Target, large subunit ribosomal protein L7A from Bacillota (possibly one domain of it): MFNELKNHKVIGVKQTIKTLKGLCGDEEIIVYVADDAENSVLSSLLKVTEELNIEVQRVATMKELGELCGIDVGAAAALLFKQ

Starting binder, a nanobody of 121 residues: QVQLQESGGGLVQPGGSLRLSCAASGRISSRYAASWFRQAPGKEREFVAVAGATGDIVFYADSVQGRFTVSRDDAKNTVYLQMNSLKPEDTAVYYCAIREITPSGSRYRYWGQGTQVTVSS

Predicted complex (target, then binder):
């Protein structure tokens, strides 16, 4: 489902932060985070998104976010380019 | 609407310093992130630096780390880029950009017109 769209998303907390550093400007983006991820895993990402005024949407579980990303494991965070 | 105007560019010798300013006018919320980008002729625009809404988050491109400093003066609605130890490779048009959240939760992005920085012997 999302395999054909994988170049429109970035998966994982560390990779999302890295992408935000290079894209804070003119790109339309949304960051997704899983509600069941540990706060310690998400804390640095959430601070970056708050400081950079990036839209954050929540997904119920890491399993669900992983499935939306087209991977066999859970994901705590992902970045999606809008459109 | 918000208008951004950069200033402070010019011609400088290698090793020199410049301070760029980005003045914002119009209605702007207290929460905004401010960025600097640059574009050299024939190259893609590249990220230089960003100051987050509270100043707790500041990032620099690797090529300018340790030489450039971004700062904000919220009383003047102005963002600065202090550029030290300038190299010919820093020659570019420098743009400021602001990402804002209004009180209603809407997000807006604004760009300045750019200011030329030329580093040449």
């Amino acid at each position: 489902m999302f395999n054909e769209l994988k170049n429109h998303k970035v998966i994982g907390v560390k990779q999302t932060i890295k992408t935000l550093k290079g894209l804070c400007g003119d790109e339309e983006i949304i960051v997704y985070v899983a509600d069941d991820a540990e706060n310690s895993v998400l804390s640095s990402l959430l601070k970056v998104t708050e400081e950079l005024n990036i839209e954050v949407q929540r997904v119920a579980t890491m399993k669900e976010l992983g499935e939306l990303c087209g991977i066999d494991v859970g994901a705590a965070a992902a970045l999606l380019f809008k459109q | 609407q918000v208008q951004l105007q950069e200033s402070g560019g010019g011609l400088v010798q290698p090793g020199g310093s410049l301070r760029l300013s980005c003045a914002a006018s119009g209605r702007i919320s207290s929460r905004y992130a401010a960025s600097w980008f640059r574009q050299a002729p024939g190259k893609e625009r590249e990220f230089v630096a960003v100051a987050g809404a509270t100043g707790d988050i500041v990032f620099y491109a690797d090529s300018v780390q340790g030489r450039f400093t971004v700062s904000r003066d919220d009383a003047k609605n102005t963002v600065y880029l202090q550029m030290n130890s300038l190299k010919p490779e820093d020659t570019a048009v420098y743009y400021c950009a602001i990402r804002e959240i209004t009180p209603s939760g809407s997000r807006y992005r604004y760009w300045g017109q750019g200011t030329q920085v030329t580093v040449s012997s």

The site comprised two helical stretches of the target, around Lys21 and from Lys47 to Leu52, and the loops following them. The binder's CDR2 lay against the second stretch, and CDR3 reached the loops. Numbering runs sequentially along each chain, without an antibody scheme. Every structure and binding verdict here came from computation, and none was measured.

Each round altered the template, the best design so far. Replaced residues always belong to the binder, and the residues they touched to the target.

## Round 1

Glutamate went in place of Phe59, threonine in place of Ile101 and phenylalanine in place of Arg107. Phe59 had rested on Lys21 and Val48, and Ile101 on Asn53; Arg107 had touched Glu55 and hydrogen-bonded to the Asn53 backbone. When these went in, predicted affinity fell. No reliable pose emerged, but losing arginine and adding glutamate may have suited this acidic site poorly.

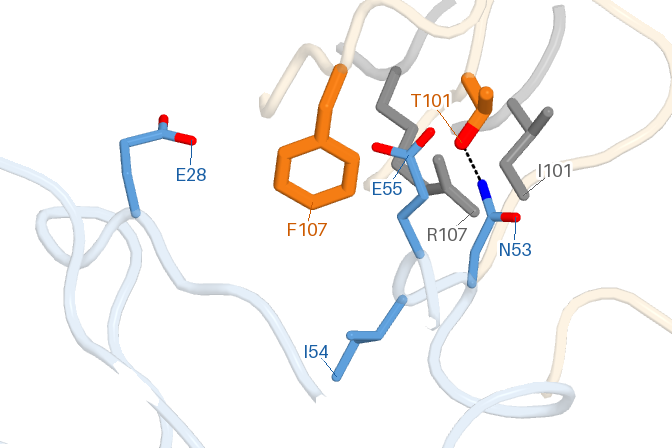
Positions 101 and 107 before (gray) and after (orange) replacement, with target Asn53, Ile54 and Glu55 in blue. Each close-up shows one of several predicted models, with close polar atoms joined by dashes; the discussion ignores those that don't recur across predictions.

## Round 2

This round put valine in place of Ala53, serine in place of Thr54 and arginine in place of Ser104. Ala53 and Thr54 had both hydrogen-bonded to Glu51, while Ser104 had no lasting partner. Introducing the three decreased predicted affinity and left the binder's placement uncertain. Branched valine might have strained the backbone beside Glu51.

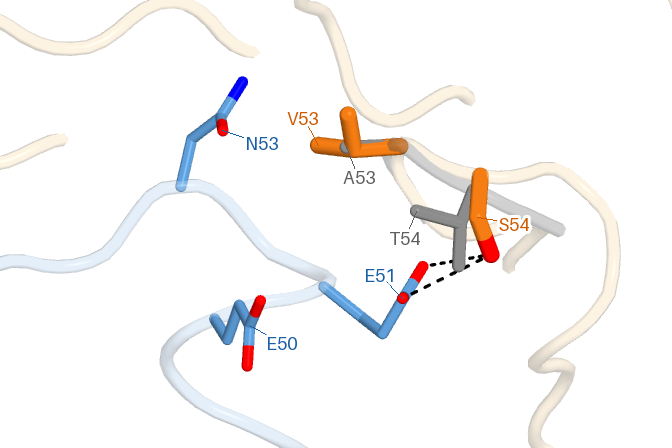
Valine 53 and serine 54 near target Glu50, Glu51 and Asn53.

## Round 3

Threonine went in place of Val58, and arginine in place of both Ile101 and Ser104. Only Ile101 had a steady contact, with Asn53. Following the replacements, the modelled complex was about equally stable. Arg101 formed a salt bridge with target Glu55, and Arg104 a backbone hydrogen bond with Lys82. Binder Asp56 lost its salt bridge to Lys47, perhaps cancelling the gains.

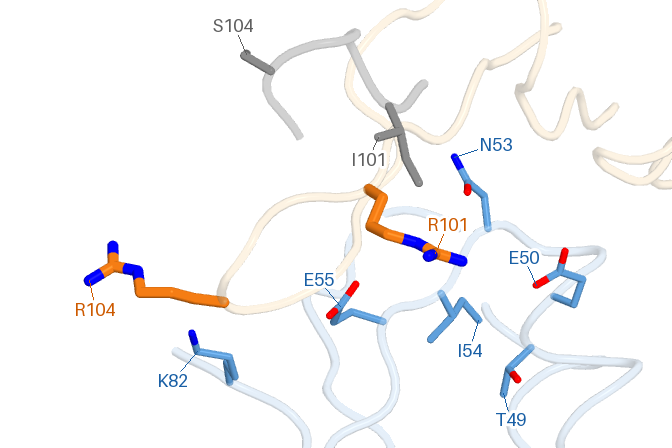
Arginines 101 and 104, with the old binder overlaid, near target Asn53, Glu55 and Lys82.

## Round 4

The replacements were proline in place of Gly52, valine in place of Gly55 and asparagine in place of Arg109. Gly52 had grazed Glu51 and Leu52, Gly55 had a backbone hydrogen bond to Glu51, and Arg109 had bonded to the backbone of Asp26 and Glu27. With these, the predicted hold loosened, and no pose was dependable. Glycine permits turns that proline and valine resist, so CDR2 may have been distorted.

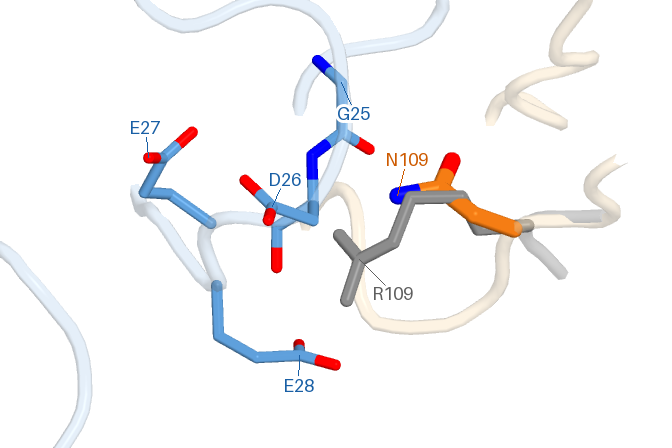
Asparagine 109 overlaid on the template's pose, beside target Asp26 and Glu27.

## Round 5

Glutamine went in place of Arg31, which had hydrogen-bonded to Asn53. Serine in place of Gly55 and threonine in place of Arg109 altered the partners of Glu51 and the Asp26 loop. The prediction flagged this set as probably looser than the template. Its placement was unresolved, though giving up two positive charges against an acidic surface was a plausible cost.

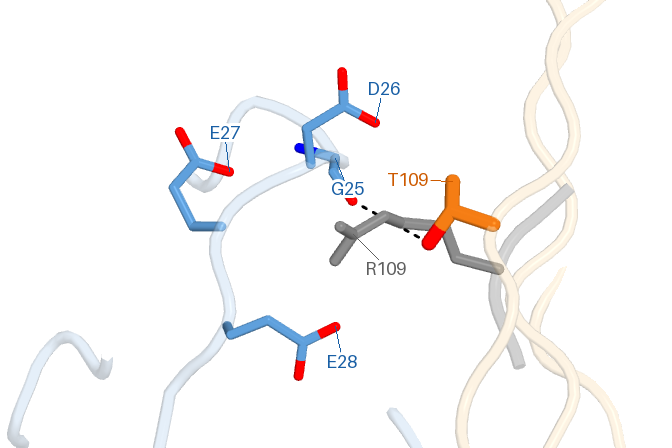
Threonine 109 beside target Gly25 to Glu28.

## Round 6

Methionine went in place of Ala33, which had sat against Leu52, and leucine in place of Glu100, which had brushed Asn53. When the pair went in, computed affinity fell and no trustworthy pose remained. Methionine may have needed more room than the target's leucine allowed.

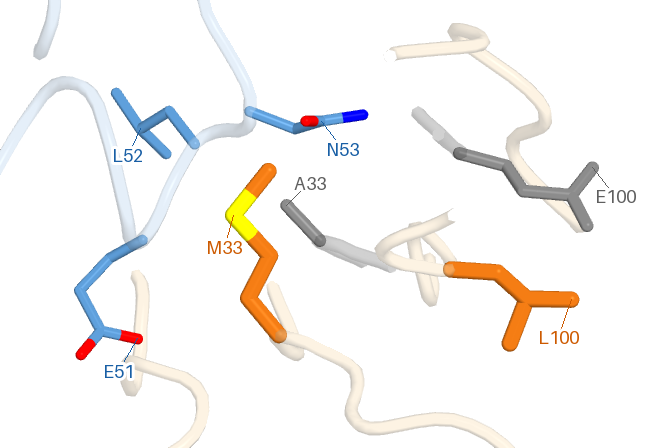
Methionine 33 and leucine 100 near target Leu52 and Asn53.

## Round 7

This round put serine in place of Tyr32, lysine in place of Val50 and histidine in place of Ile57. Tyr32 had skimmed Asn53, Val50 had met Leu52, and Ile57 had leaned on Lys47 and Glu51. Introducing them lowered predicted affinity, with no clear docking. Lysine probably brought charge into a hydrophobic contact, where shedding water is costly.

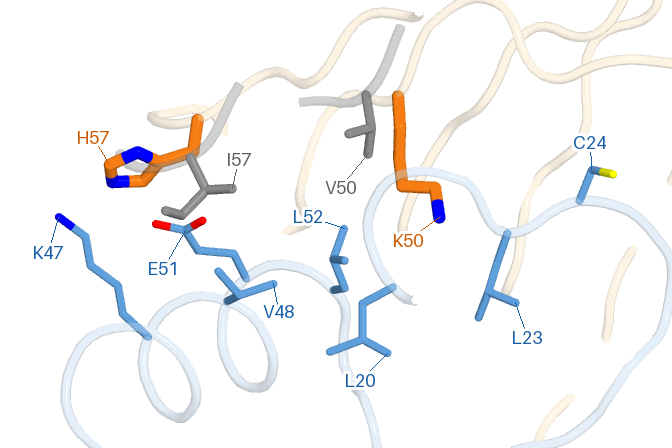
Lysine 50 and histidine 57 near target Lys47, Val48, Glu51 and Leu52.

## Round 8

Lysine went in place of Arg31 and valine in place of Thr54, residues that had hydrogen-bonded to Asn53 and Glu51 respectively. Following this, the modelled complex was less stable and its geometry uncertain. Lysine kept the charge but offered fewer hydrogen-bond donors, while valine set a nonpolar branch beside a carboxylate; either could have mattered.

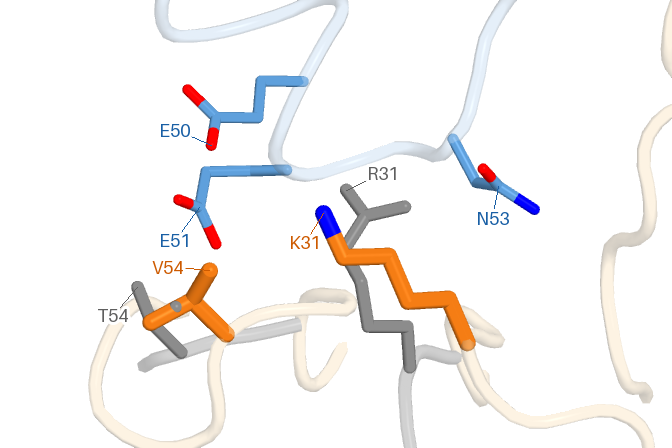
Lysine 31 and valine 54 near target Glu51 and Asn53.

## Round 9

Proline went in place of Ile57, the neighbour of Lys47 and Glu51, and tyrosine in place of Phe59, which had covered Lys21 and Val48. With both, the expected hold loosened, leaving no credible pose. Proline lacks a backbone NH and may have bent CDR2, so tyrosine could not be judged alone.

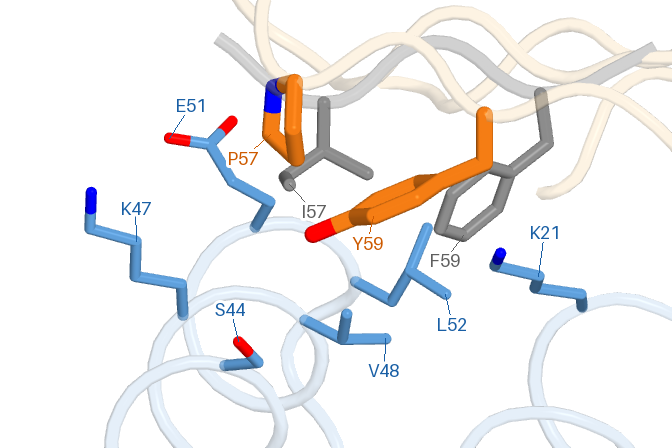
Proline 57 and tyrosine 59 near target Lys21, Lys47, Val48 and Glu51.

## Round 10

Leucine in place of Ala33 changed a contact with Leu52, and tyrosine in place of Arg109 changed the partner of Asp26 and Glu27. The pair was flagged as probably looser than the template, without a settled pose. Crowding at 33 and lost charge at 109 were again both candidates.

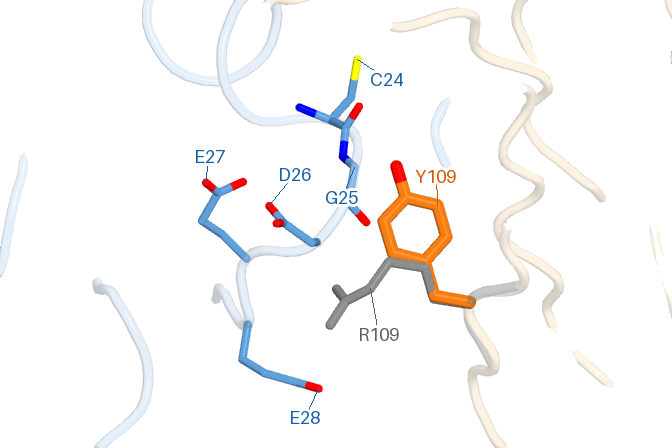
Tyrosine 109 overlaid on the template's pose, beside target Gly25 to Glu28.

## Round 11

Aspartate went in place of Tyr32, at the edge of Asn53, and leucine in place of Arg99, which had touched Ile54 and made a backbone hydrogen bond with Asn53. When these went in, predicted affinity dropped and the binder could not be placed reliably. Both made it more negative, which the acidic site probably disfavored.

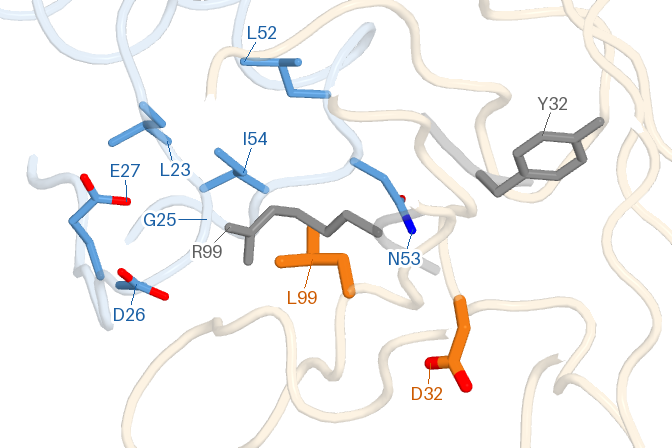
Aspartate 32 and leucine 99 near target Asp26, Glu27, Asn53 and Ile54.

## Round 12

Asparagine went in place of Tyr32, which had grazed Asn53, and glutamine in place of Phe59, the partner of Lys21 and Val48. Introducing them left predicted affinity essentially unchanged. Gln59 kept Lys21 but lost Val48, and binder Asp56 and Ile57 stopped resting on Lys47. New hydrogen bonds, from binder Ala33 and Ser106 to Asn53 and from Ser104 to Lys82, may have compensated.

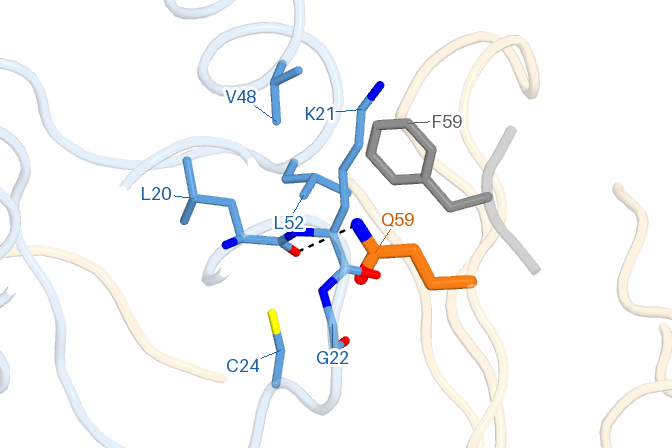
Glutamine 59 near target Lys21, Val48 and Leu52.

## Round 13

Glycine went in place of Thr54, which had held Glu51 through side chain and backbone, and phenylalanine in place of Tyr108, which had no steady contact. Following these replacements, the modelled complex was more stable, and this became the template. Gly54 kept the backbone bond, and binder Asp56 and Ile57 gained their own to Glu51. Glycine may have let the loop wrap that glutamate more closely, though Phe108 could have contributed indirectly.

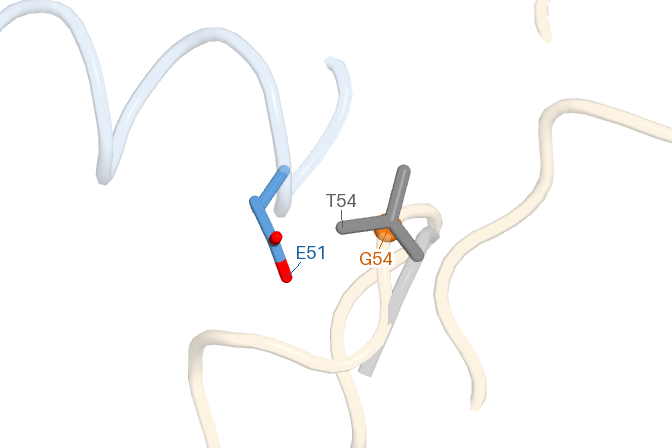
Glycine in place of Thr54, beside target Glu51.

## Round 14

Arginine went in place of Ala33, against Leu52, and aspartate in place of Ile57, which now lay across Lys47, Val48 and Glu51. With these, the predicted hold loosened greatly, and no convincing pose was found. Both put charge into nonpolar contacts, and aspartate probably also repelled Glu51.

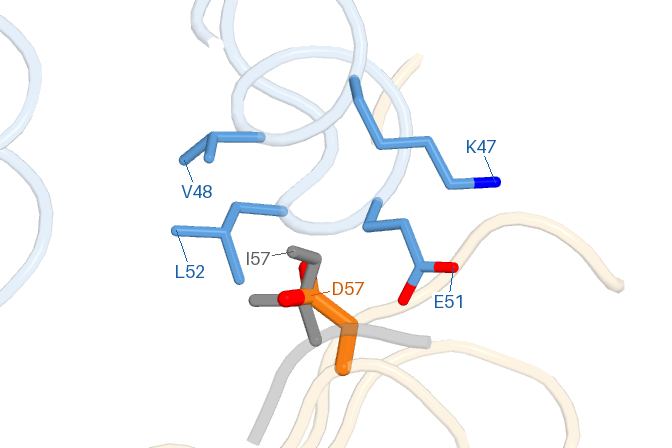
Aspartate 57 overlaid on the template's pose, near target Lys47, Val48, Glu51 and Leu52.

## Round 15

This round put leucine in place of Ile28, proline in place of Tyr32 and lysine in place of Ala53. Ile28 had no steady partner, Tyr32 had brushed Asn53, and Ala53 had bonded backbone to backbone with Glu51. The set was flagged as probably tighter and became the template. Lys53 kept that bond and added a salt bridge to target Glu50. The pose shifted, bringing binder Arg99 onto Ile29 and Ile101 onto Glu55, while Arg31 lost its backbone bond to Asn53. The salt bridge was a likely contributor, but was never tested alone.

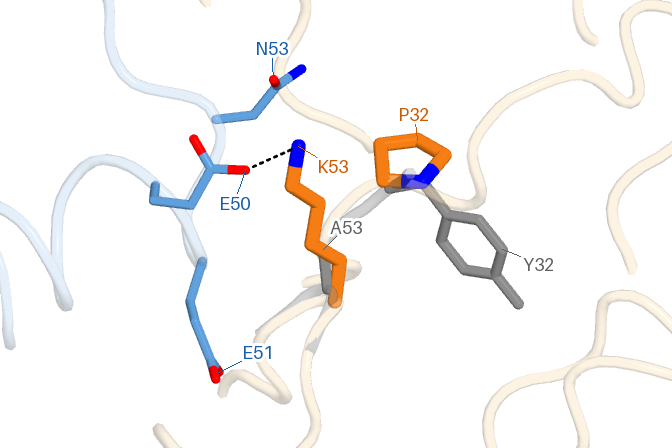
Lysine 53 and proline 32 near target Glu50, Glu51 and Asn53.

## Round 16

Glutamate went in place of Gly52, tryptophan in place of Phe59 and aspartate in place of Ser106. Gly52 had skirted Glu51 and Leu52, Phe59 had covered Lys21, Val48 and Leu52, and Ser106 had paired with the Ile29 backbone. When these went in, computed affinity fell sharply, with no dependable pose. Added bulk and acid near target glutamates were both plausible causes.

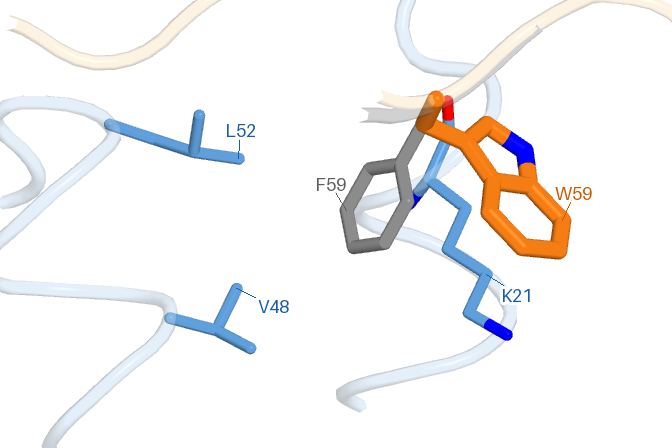
Tryptophan 59 overlaid on the template's pose, near target Lys21, Val48 and Leu52.

## Round 17

Methionine in place of Gly52 and tryptophan in place of Phe59 revisited those contacts. Tyrosine went in place of Ser104, which had hydrogen-bonded to Glu28 and Lys82. Introducing them greatly decreased predicted affinity and left the pose undefined. No charge was added this time, which suggested crowding at 52 or 59.

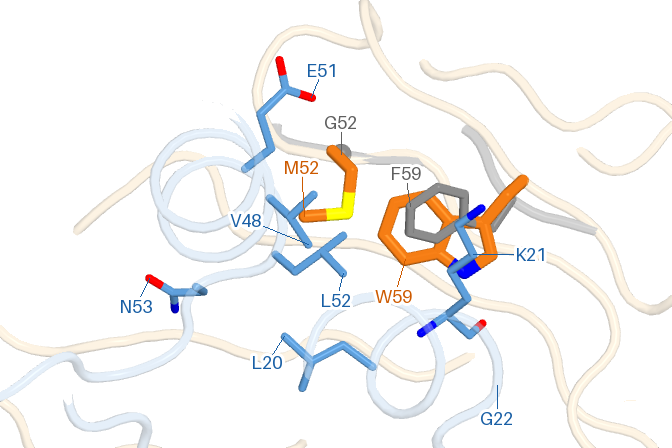
Methionine 52 and tryptophan 59 overlaid on the template's pose, near target Lys21, Val48, Glu51 and Leu52.

## Round 18

Serine went in place of Ala34 and threonine in place of Val58; neither old residue had a steady target contact. Following this, the modelled complex was more stable, and the variant became the template. The new residues also stayed clear of the target, but binder Lys53 gained a hydrogen bond to Asn53 and Phe108 reached Cys24, while Ile57 left Leu52. The contacts did not explain how the replacements acted.

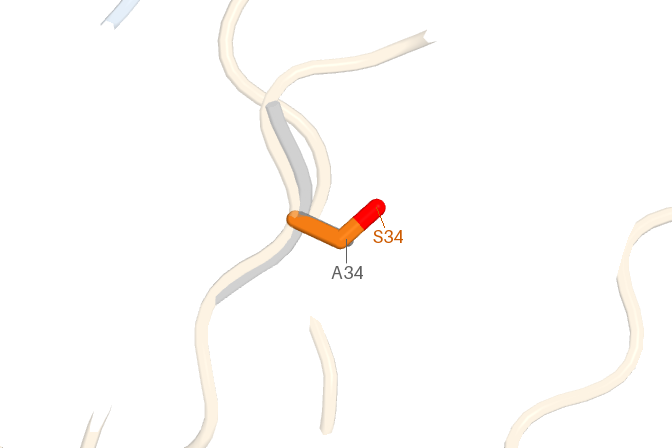
Serine in place of Ala34, with no target residue close enough to draw.

## What the predictions favored

The best design came from round 18: QVQLQESGGGLVQPGGSLRLSCAASGRLSSRPASSWFRQAPGKEREFVAVAGKGGDITFYADSVQGRFTVSRDDAKNTVYLQMNSLKPEDTAVYYCAIREITPSGSRFRYWGQGTQVTVSS

It carried Leu28, Pro32, Ser34, Lys53, Gly54, Thr58 and Phe108. Its predicted binding was far better than the starting design's, with moderate confidence in the interface.

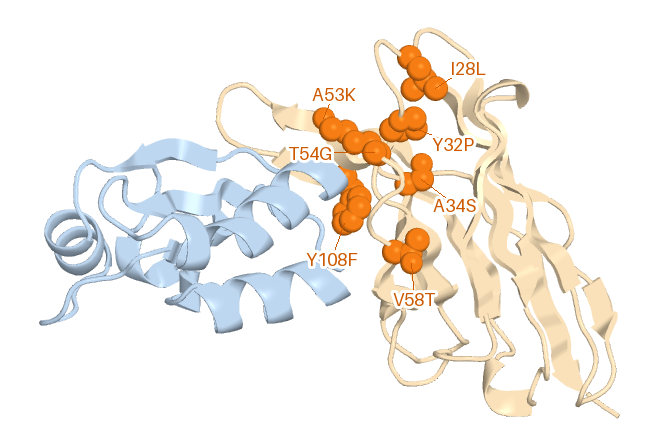
The final complex, target pale blue and binder pale orange, with changed side chains as orange spheres.

The predictions favored a CDR2 that surrounded target Glu51 with backbone hydrogen bonds from binder positions 53 to 57, with glycines at 54 and 55. Complementary charges flanked it: binder Lys53 met Glu50, and Asp56 met Lys47. Target Val48 and Leu52 suited moderate nonpolar side chains, supplied by binder Ala33, Val50, Ile57 and Phe59, although a design with glutamine at 59 held level.

In CDR3, the final model used Arg99 and Ile101 against target Asn53, small polar Thr102 and Ser104 against Glu28, and the Ser106 backbone against Ile29. Binder Arg45 and Arg107 engaged target Asp26, while Phe37 and Phe108 covered Cys24.

The predictions disfavored designs with larger residues at binder positions 33, 52 or 55, tryptophan at 59, charge at 50 or 57, added acids, or interface arginines removed. Because replacements always came in groups, these preferences remained inferences.